Designing a minibinder for ribosomal protein bL17

How can a small protein grip a surface where charged side chains lie among greasy ones? Burying nonpolar groups is generally favorable, but burying a charge without a partner is costly. This site on large ribosomal subunit protein bL17, from unclassified Elusimicrobiota, mixes arginine and lysine with leucine and methionine.

Target: MGRRQLGVTSSHRRALLRNMATSLFKHERIETTIAKAKELRPYAEKLITHAKKGERFMVRRQIHDKMVFEKLFDVLAPRYAQRPGGYTRILRLAPRLGDNATRGMIMLVS

Starting binder, 63 residues: DDDDDEVYLIAFIPADKPGALRRALYLARNNGGVVERETDANGQPWYVVYRRLTEEELAEEEQ

Predicted structure:
Amino acid sequence: MGRRQLGVTSSHRRALLRNMATSLFKHERIETTIAKAKELRPYAEKLITHAKKGERFMVRRQIHDKMVFEKLFDVLAPRYAQRPGGYTRILRLAPRLGDNATRGMIMLVS
Amino acid sequence: DDDDDEVYLIAFIPADKPGALRRALYLARNNGGVVERETDANGQPWYVVYRRLTEEELAEEEQ
């Protein structure tokens, strides 16, 4: 039983999630820890669901980057229109010798 | 869905190179995995090669 912890304050945690989600939507894959990826996934998938429903206000409060905001509605929402959920995949990366951090990646699925 | 969502990455291979699919399939077969074709944010195609986690790997995650 281990609880995932970001190692930052609550306000930094919220900012980290928003920044990671913005990066995920922009680059469509990002490298992070497995713990952070698992925390990010429900947050990011909820934003995609809001975008699919046309709920611009809900997304605007979280995504301030104009290009990423418009991408969510113009590109990502149509991409996942026929998928009920599961828009992301978490990939465990090979461990490195002497590295105790569990490396991971989260990506958008096609 | 729940069983499901964490996999072990073997490789990302640019799909527009000659022989890319053959190489991706070789890696998948040798590692007991699968190949998926994905498009990156710049519109470039990629083969993503990955496999399911082993029982030992899943047990390590819970420590």
């Amino acid at each position: 039983m281990g609880r995932r912890q970001l190692g930052v304050t609550s306000s930094h945690r919220r900012a980290l999630l928003r920044n990671m989600a913005t990066s995920l939507f922009k680059h469509e894959r990002i490298e992070t820890t497995i713990a952070k990826a698992k925390e990010l996934r429900p947050y990011a998938e909820k934003l995609i669901t809001h975008a699919k429903k046309g709920e611009r206000f809900m997304v605007r409060r979280q995504i301030h980057d104009k290009m990423v905001f418009e991408k969510l509605f113009d590109v990502l929402a149509p991409r996942y229109a026929q998928r009920p959920g599961g828009y992301t995949r978490i990939l465990r990366l090979a461990p490195r010798l002497g590295d105790n951090a569990t490396r991971g990646m989260i990506m958008l699925v096609s | 869905d729940d069983d499901d969502d964490e996999v072990y990455l073997i490789a990302f291979i640019p799909a527009d190179k000659p022989g890319a699919l053959r190489r991706a399939l070789y890696l998948a077969r040798n590692n007991g995995g699968v190949v998926e074709r994905e498009t990156d944010a710049n519109g470039q195609p990629w083969y993503v090669v990955y496999r399911r986690l082993t029982e030992e790997e899943l047990a390590e995650e819970e420590q």

All structures and binding effects here are computed estimates, unchecked by experiment. Every mutation is in the binder, and each variant is compared with the working design, the best so far, initially the starting binder.

Problem: What does A41K/L53M do, with both mutations in loops?

Solution: Predicted affinity decreases. Ala41 originally rests against target His27 and Glu28, and Leu53 against target Arg92. The variant has no reliable modeled pose, leaving the cause unclear.

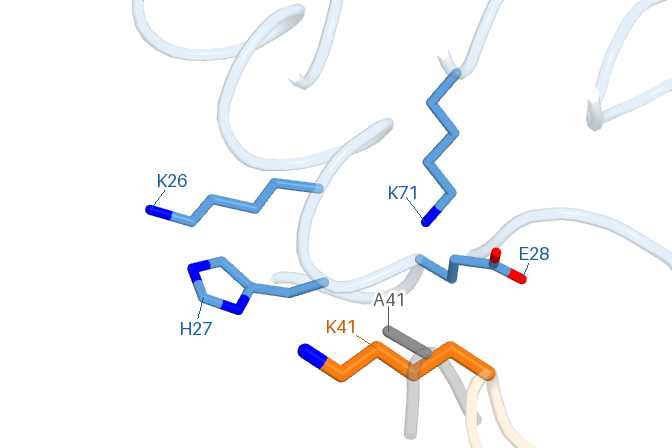
A41K near target His27 and Glu28, with the old side chain gray, the new one orange and target residues blue. Throughout, dashed lines are the polar contacts of just the one model drawn; some don't hold up in repeat predictions, and the text doesn't count them.

Problem: How does F12M/R37P, in the first and second strands, compare?

Solution: It ranks about level and is not adopted. Met12 keeps phenylalanine's contacts with target Arg29 and Met105 but loses Met107. Pro37, like the arginine, only grazes target Ser110. Binder Glu38 gains a salt bridge to target Arg89 while Tyr50 loses its hydrogen bond there, so the changes may offset.

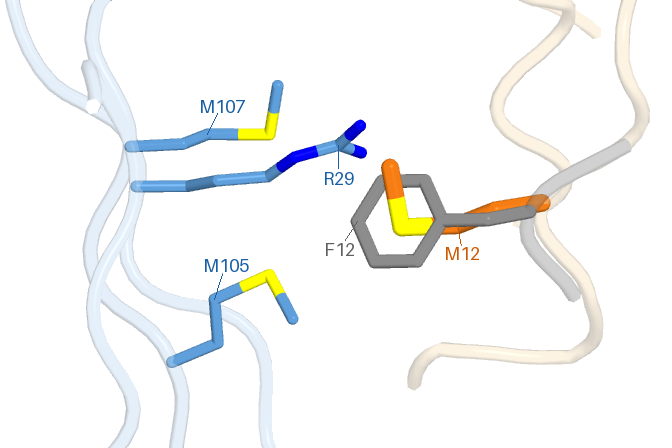
F12M beside target Arg29, Met105 and Met107.

Problem: What follows from L9F/E57Q, in the first strand and second helix?

Solution: The variant scores below the working design. Leu9 normally lies against target Leu91 and Leu93, and both it and Glu57 hydrogen-bond to target Arg92 through their backbones. Phenylalanine may fit poorly, but no dependable pose shows this.

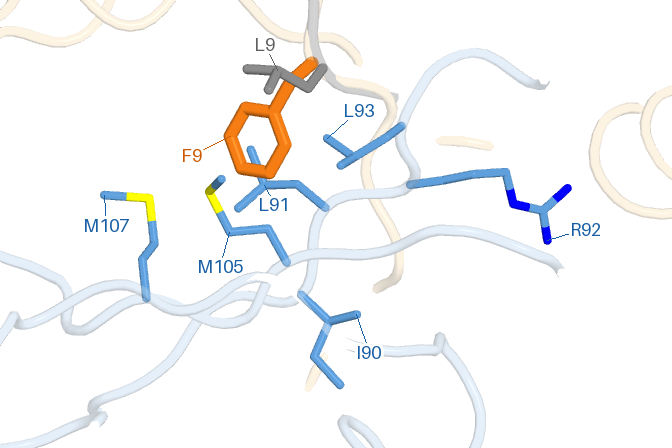
L9F overlaid on the earlier pose, near target Leu91, Arg92 and Leu93.

Problem: How does Y8H/A41D fare?

Solution: It ranks lower, with its placement uncertain. Tyr8, in the first strand, ordinarily touches target Arg92 and Ala94. Asp41 could be repelled by target Glu28, although the opposite charge also featured in a losing variant.

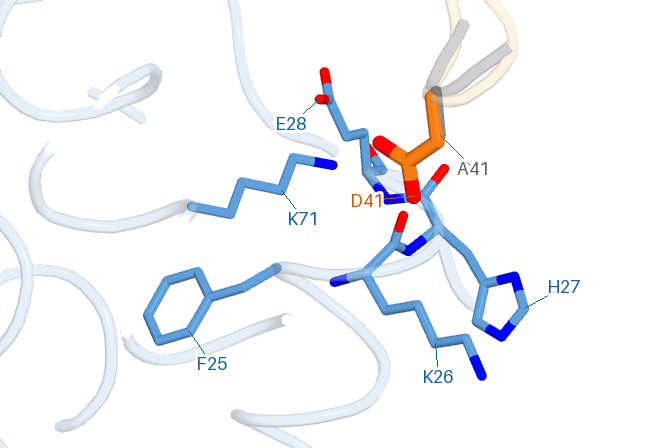
A41D overlaid on the earlier pose, near target His27 and Glu28.

Problem: What happens with F12M/E57F?

Solution: Predicted affinity decreases, and no convincing pose emerges. Since Met12 was tolerated earlier, suspicion falls on replacing Glu57, whose backbone bonds to target Arg92, with a bulky ring. That mutation is not tested alone.

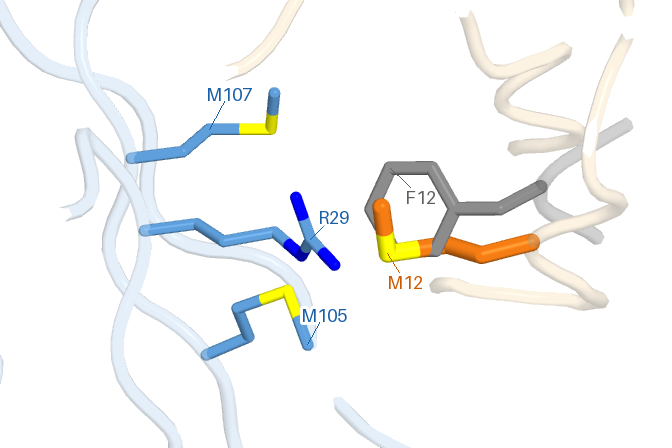
F12M with target Arg29, Met105 and Met107.

Problem: Where does D5N/E38F, in the opening loop and second strand, rank?

Solution: It ranks higher and becomes the working design. Glu38 touched target Met107 and Val109 and hydrogen-bonded to Ser110, whereas Phe38 lies against target Glu28, Arg29 and Met107. Binder Tyr50 gains contact with target Leu91. Asn5 gives up aspartate's salt bridge to target Arg41 and backbone bond to Ile90. A ring covering methionine and arginine's long side chain plausibly outweighs these losses, though neither mutation is isolated.

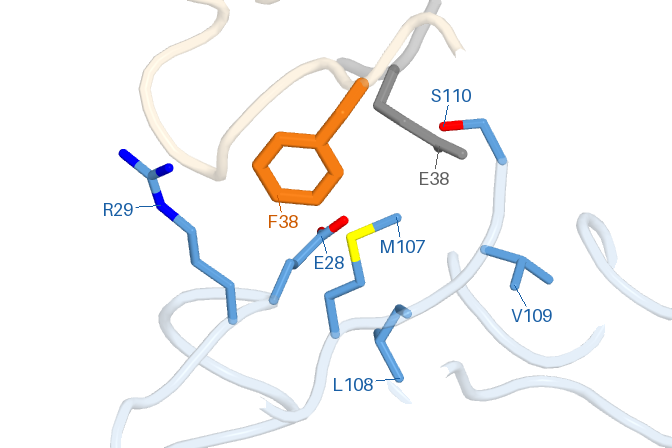
E38F among target Glu28, Arg29, Met107 and Ser110.

Problem: What is the effect of Y8I/L9I, two neighbors in the first strand?

Solution: Predicted affinity decreases sharply, with no trustworthy pose. Tyr8 had touched target Ala94, and Leu9 target Leu91 and Leu93. Isoleucine branches nearer the backbone than leucine, so shape may matter as well as greasiness.

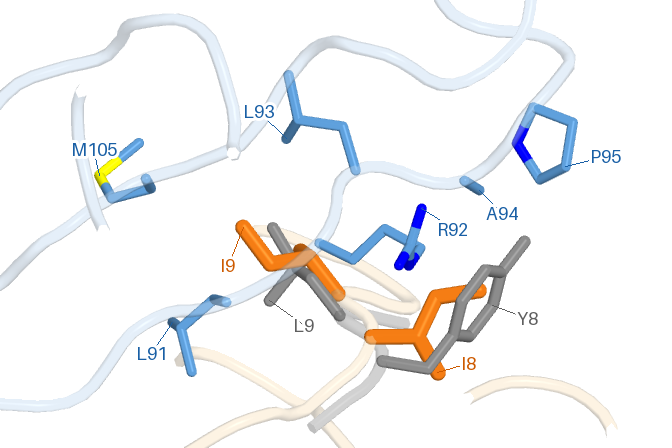
Y8I/L9I near target Leu91, Leu93 and Ala94.

Problem: How does V48I/L53Y, in the third strand and the following loop, score?

Solution: It scores far below the working design, where Val48 meets target Met107 and Leu53 meets target Arg92. Both replacements add bulk, but without a settled pose, crowding is only a guess.

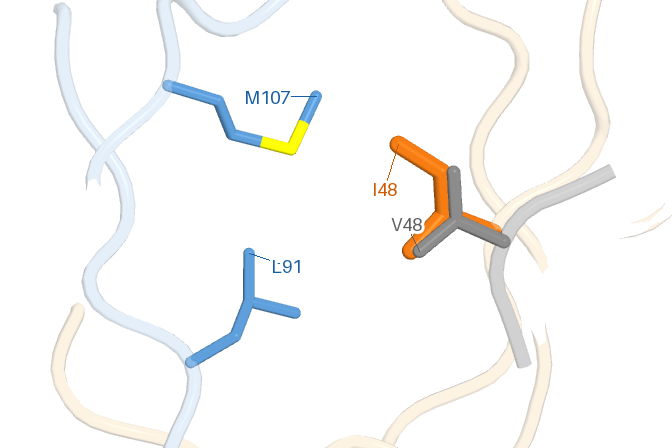
V48I beside target Leu91 and Met107.

Problem: What does F12L/V48R do?

Solution: It ranks much worse and cannot be placed confidently. Phe12 had covered target Arg29 and Met105. Arg48 would bring a long, charged group to valine's nonpolar contact with target Met107, a plausible mismatch, though Leu12 may contribute.

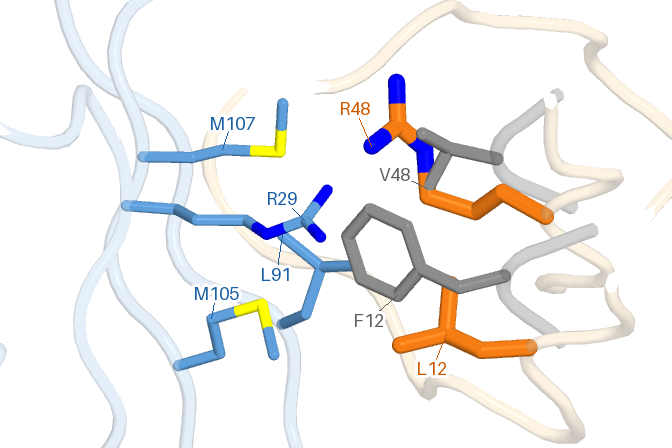
F12L/V48R near target Arg29, Met105 and Met107.

Problem: How does L9V/A41I compare?

Solution: Predicted affinity decreases steeply, and the pose is unresolved. Valine may fall short of target Leu91 and Leu93, while isoleucine may crowd target His27, which Ala41 touches.

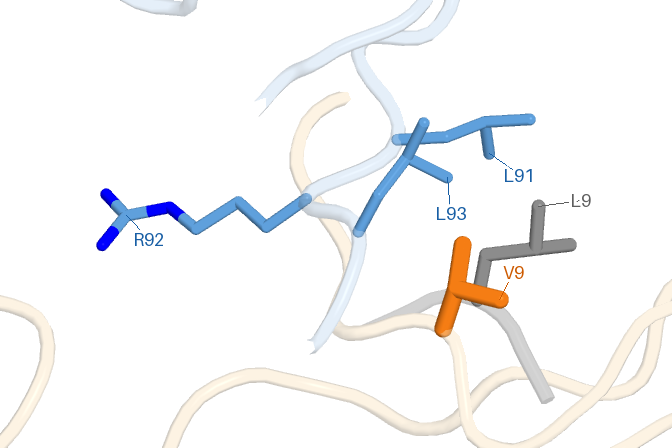
L9V beside target Leu91, Arg92 and Leu93.

Problem: What comes of V7A/L53Y, in the first strand and a loop?

Solution: The variant ranks lower. Ala7 loses valine's packing against target Arg89 and Leu91 and its backbone bond to Ile90, keeping the bond to Arg92. Tyr53 still touches target Arg92, reaches Pro95, Arg96 and Leu97, and hydrogen-bonds to Ala94's backbone. Binder Glu60 pairs with target Arg96, but Glu61 loses its salt bridges to target Lys38 and Arg92. The new contacts apparently fail to compensate.

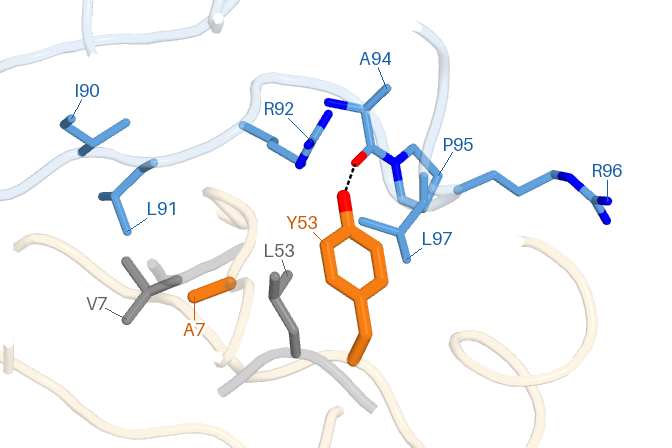
V7A/L53Y along the target stretch from Ile90 to Leu97.

Problem: Where does Y8H/A41K rank?

Solution: It ranks far lower. The mutations alter residues touching target Ala94 and His27, respectively, and leave no credible pose. Each has appeared in another losing pair, so their effects remain inseparable.

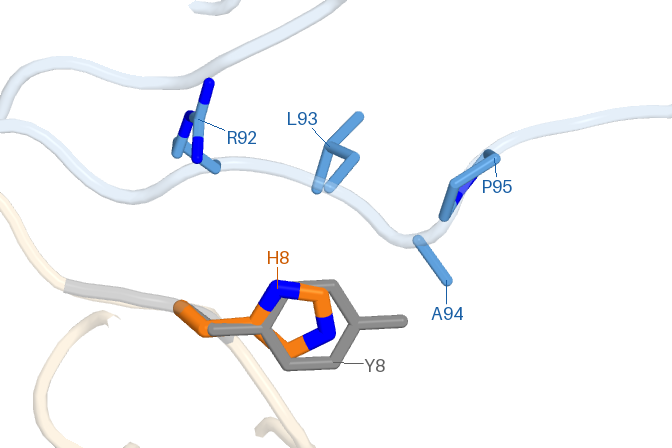
Y8H near target Arg92, Ala94 and Pro95.

Problem: What happens with F12H/E36H, in the first and second strands?

Solution: Predicted affinity decreases greatly, with no firm placement. Histidine is more polar than Phe12, which covers target Arg29 and Met105, and lacks the negative charge that pairs Glu36 with target Arg89. Either difference could matter.

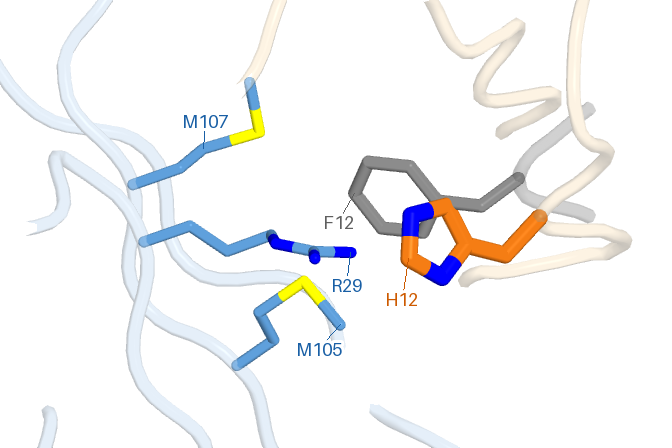
F12H beside target Arg29, Met105 and Met107.

Problem: How does R37T/E61K, in the second strand and second helix, fare?

Solution: Predicted affinity is essentially unchanged, and the working design stays. Thr37 forms a backbone hydrogen bond to target Ser110, which arginine only brushed. Lys61 loses glutamate's salt bridges to target Lys38 and Arg92. Either these changes cancel or neither matters much.

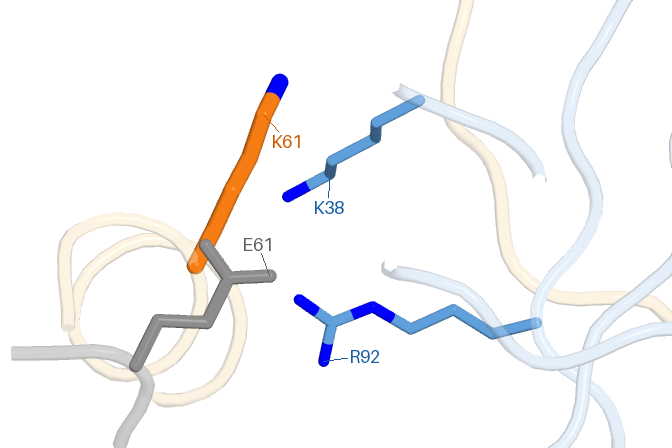
E61K near target Lys38 and Arg92.

Problem: What does A41G/N42E, within one loop, do?

Solution: Predicted affinity increases, and both mutations are kept. Gly41 replaces alanine's packing against target His27 with a backbone-to-backbone hydrogen bond. Glu42 also bonds to that histidine, whereas asparagine had no stable contact, and binder Arg37 gains a backbone bond to target Ser110. Glycine's flexibility may let the loop settle, consistent with every larger replacement at 41 appearing in a losing variant.

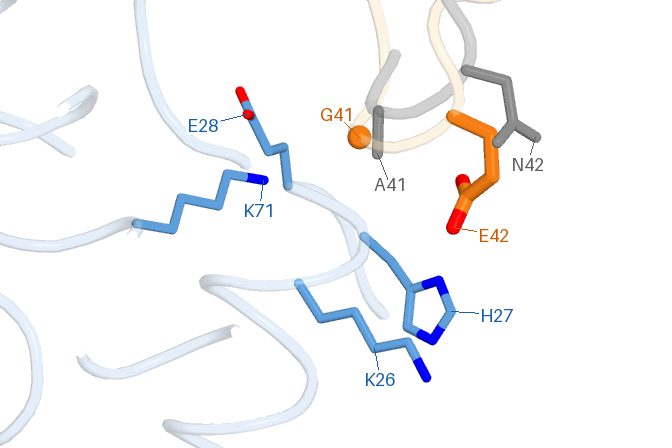
A41G/N42E near target Lys26, His27 and Glu28.

Problem: How does V7G/F12M, both in the first strand, score?

Solution: It scores above the working design and replaces it. Gly7 loses valine's packing but retains the backbone bonds to target Ile90 and Arg92, while Met12 preserves contact with target Arg29 and Met105. Binder Glu6 switches its salt bridge from target Lys38 to Arg41. The earlier Ala7 variant lost the Ile90 bond, so strand pairing may matter more here than side-chain size, although the accompanying mutations differ.

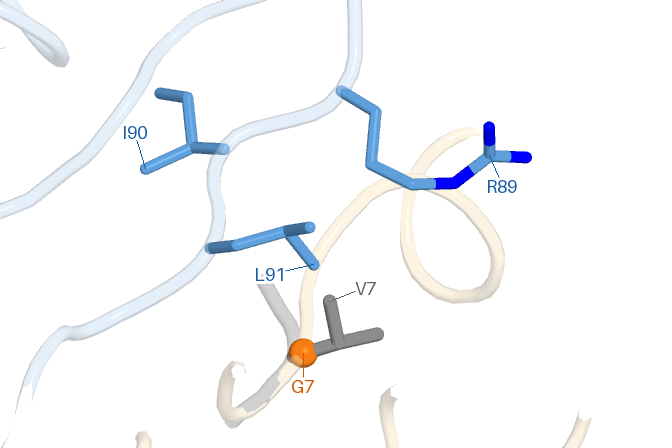
V7G beside target Arg89, Ile90 and Leu91.

The best design overall carries D5N/V7G/F12M/E38F/A41G/N42E. It ranks far better than the start and has a confidently modeled interface.

Final binder: DDDDNEGYLIAMIPADKPGALRRALYLARNNGGVVERFTDGEGQPWYVVYRRLTEEELAEEEQ

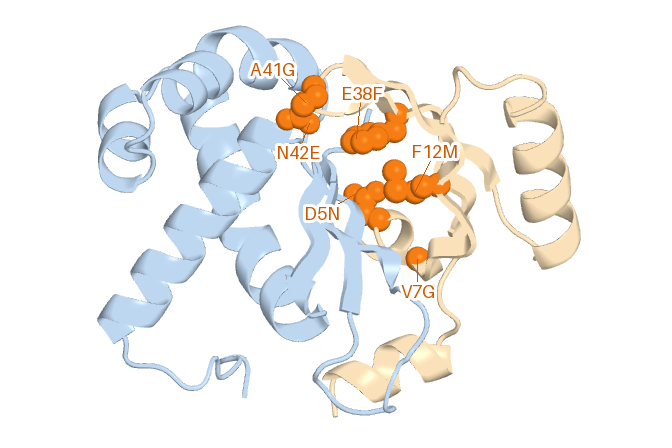
The final complex, with the target pale blue, the binder pale orange and changed side chains as orange spheres.

What does this target want? The predictions favor a binder strand paired with target Ile90 and Arg92 through the backbones of Asn5, Gly7 and Leu9, with Asn5 back in contact in the final model. They favor nonpolar cover: Leu9 on target Leu91 and Leu93, methionine or phenylalanine at 12 on target Arg29 and Met105, and Phe38 and Val48 on target Met107.

Polar partners surround this core. Binder Gly41 and Glu42 bond to target His27, Glu6 pairs with target Arg41, and Glu36 and Tyr50 engage target Arg89. Leu53, Glu57 and Glu61 meet target Arg92, though the charge at 61 appears negotiable.

The predictions discourage larger residues at binder positions 41 and 48, replacing Tyr8, Leu9, Leu53 or Glu57, and histidines at 12 and 36. Because every variant changes two residues, these cautions rest on pairs rather than on any single mutation.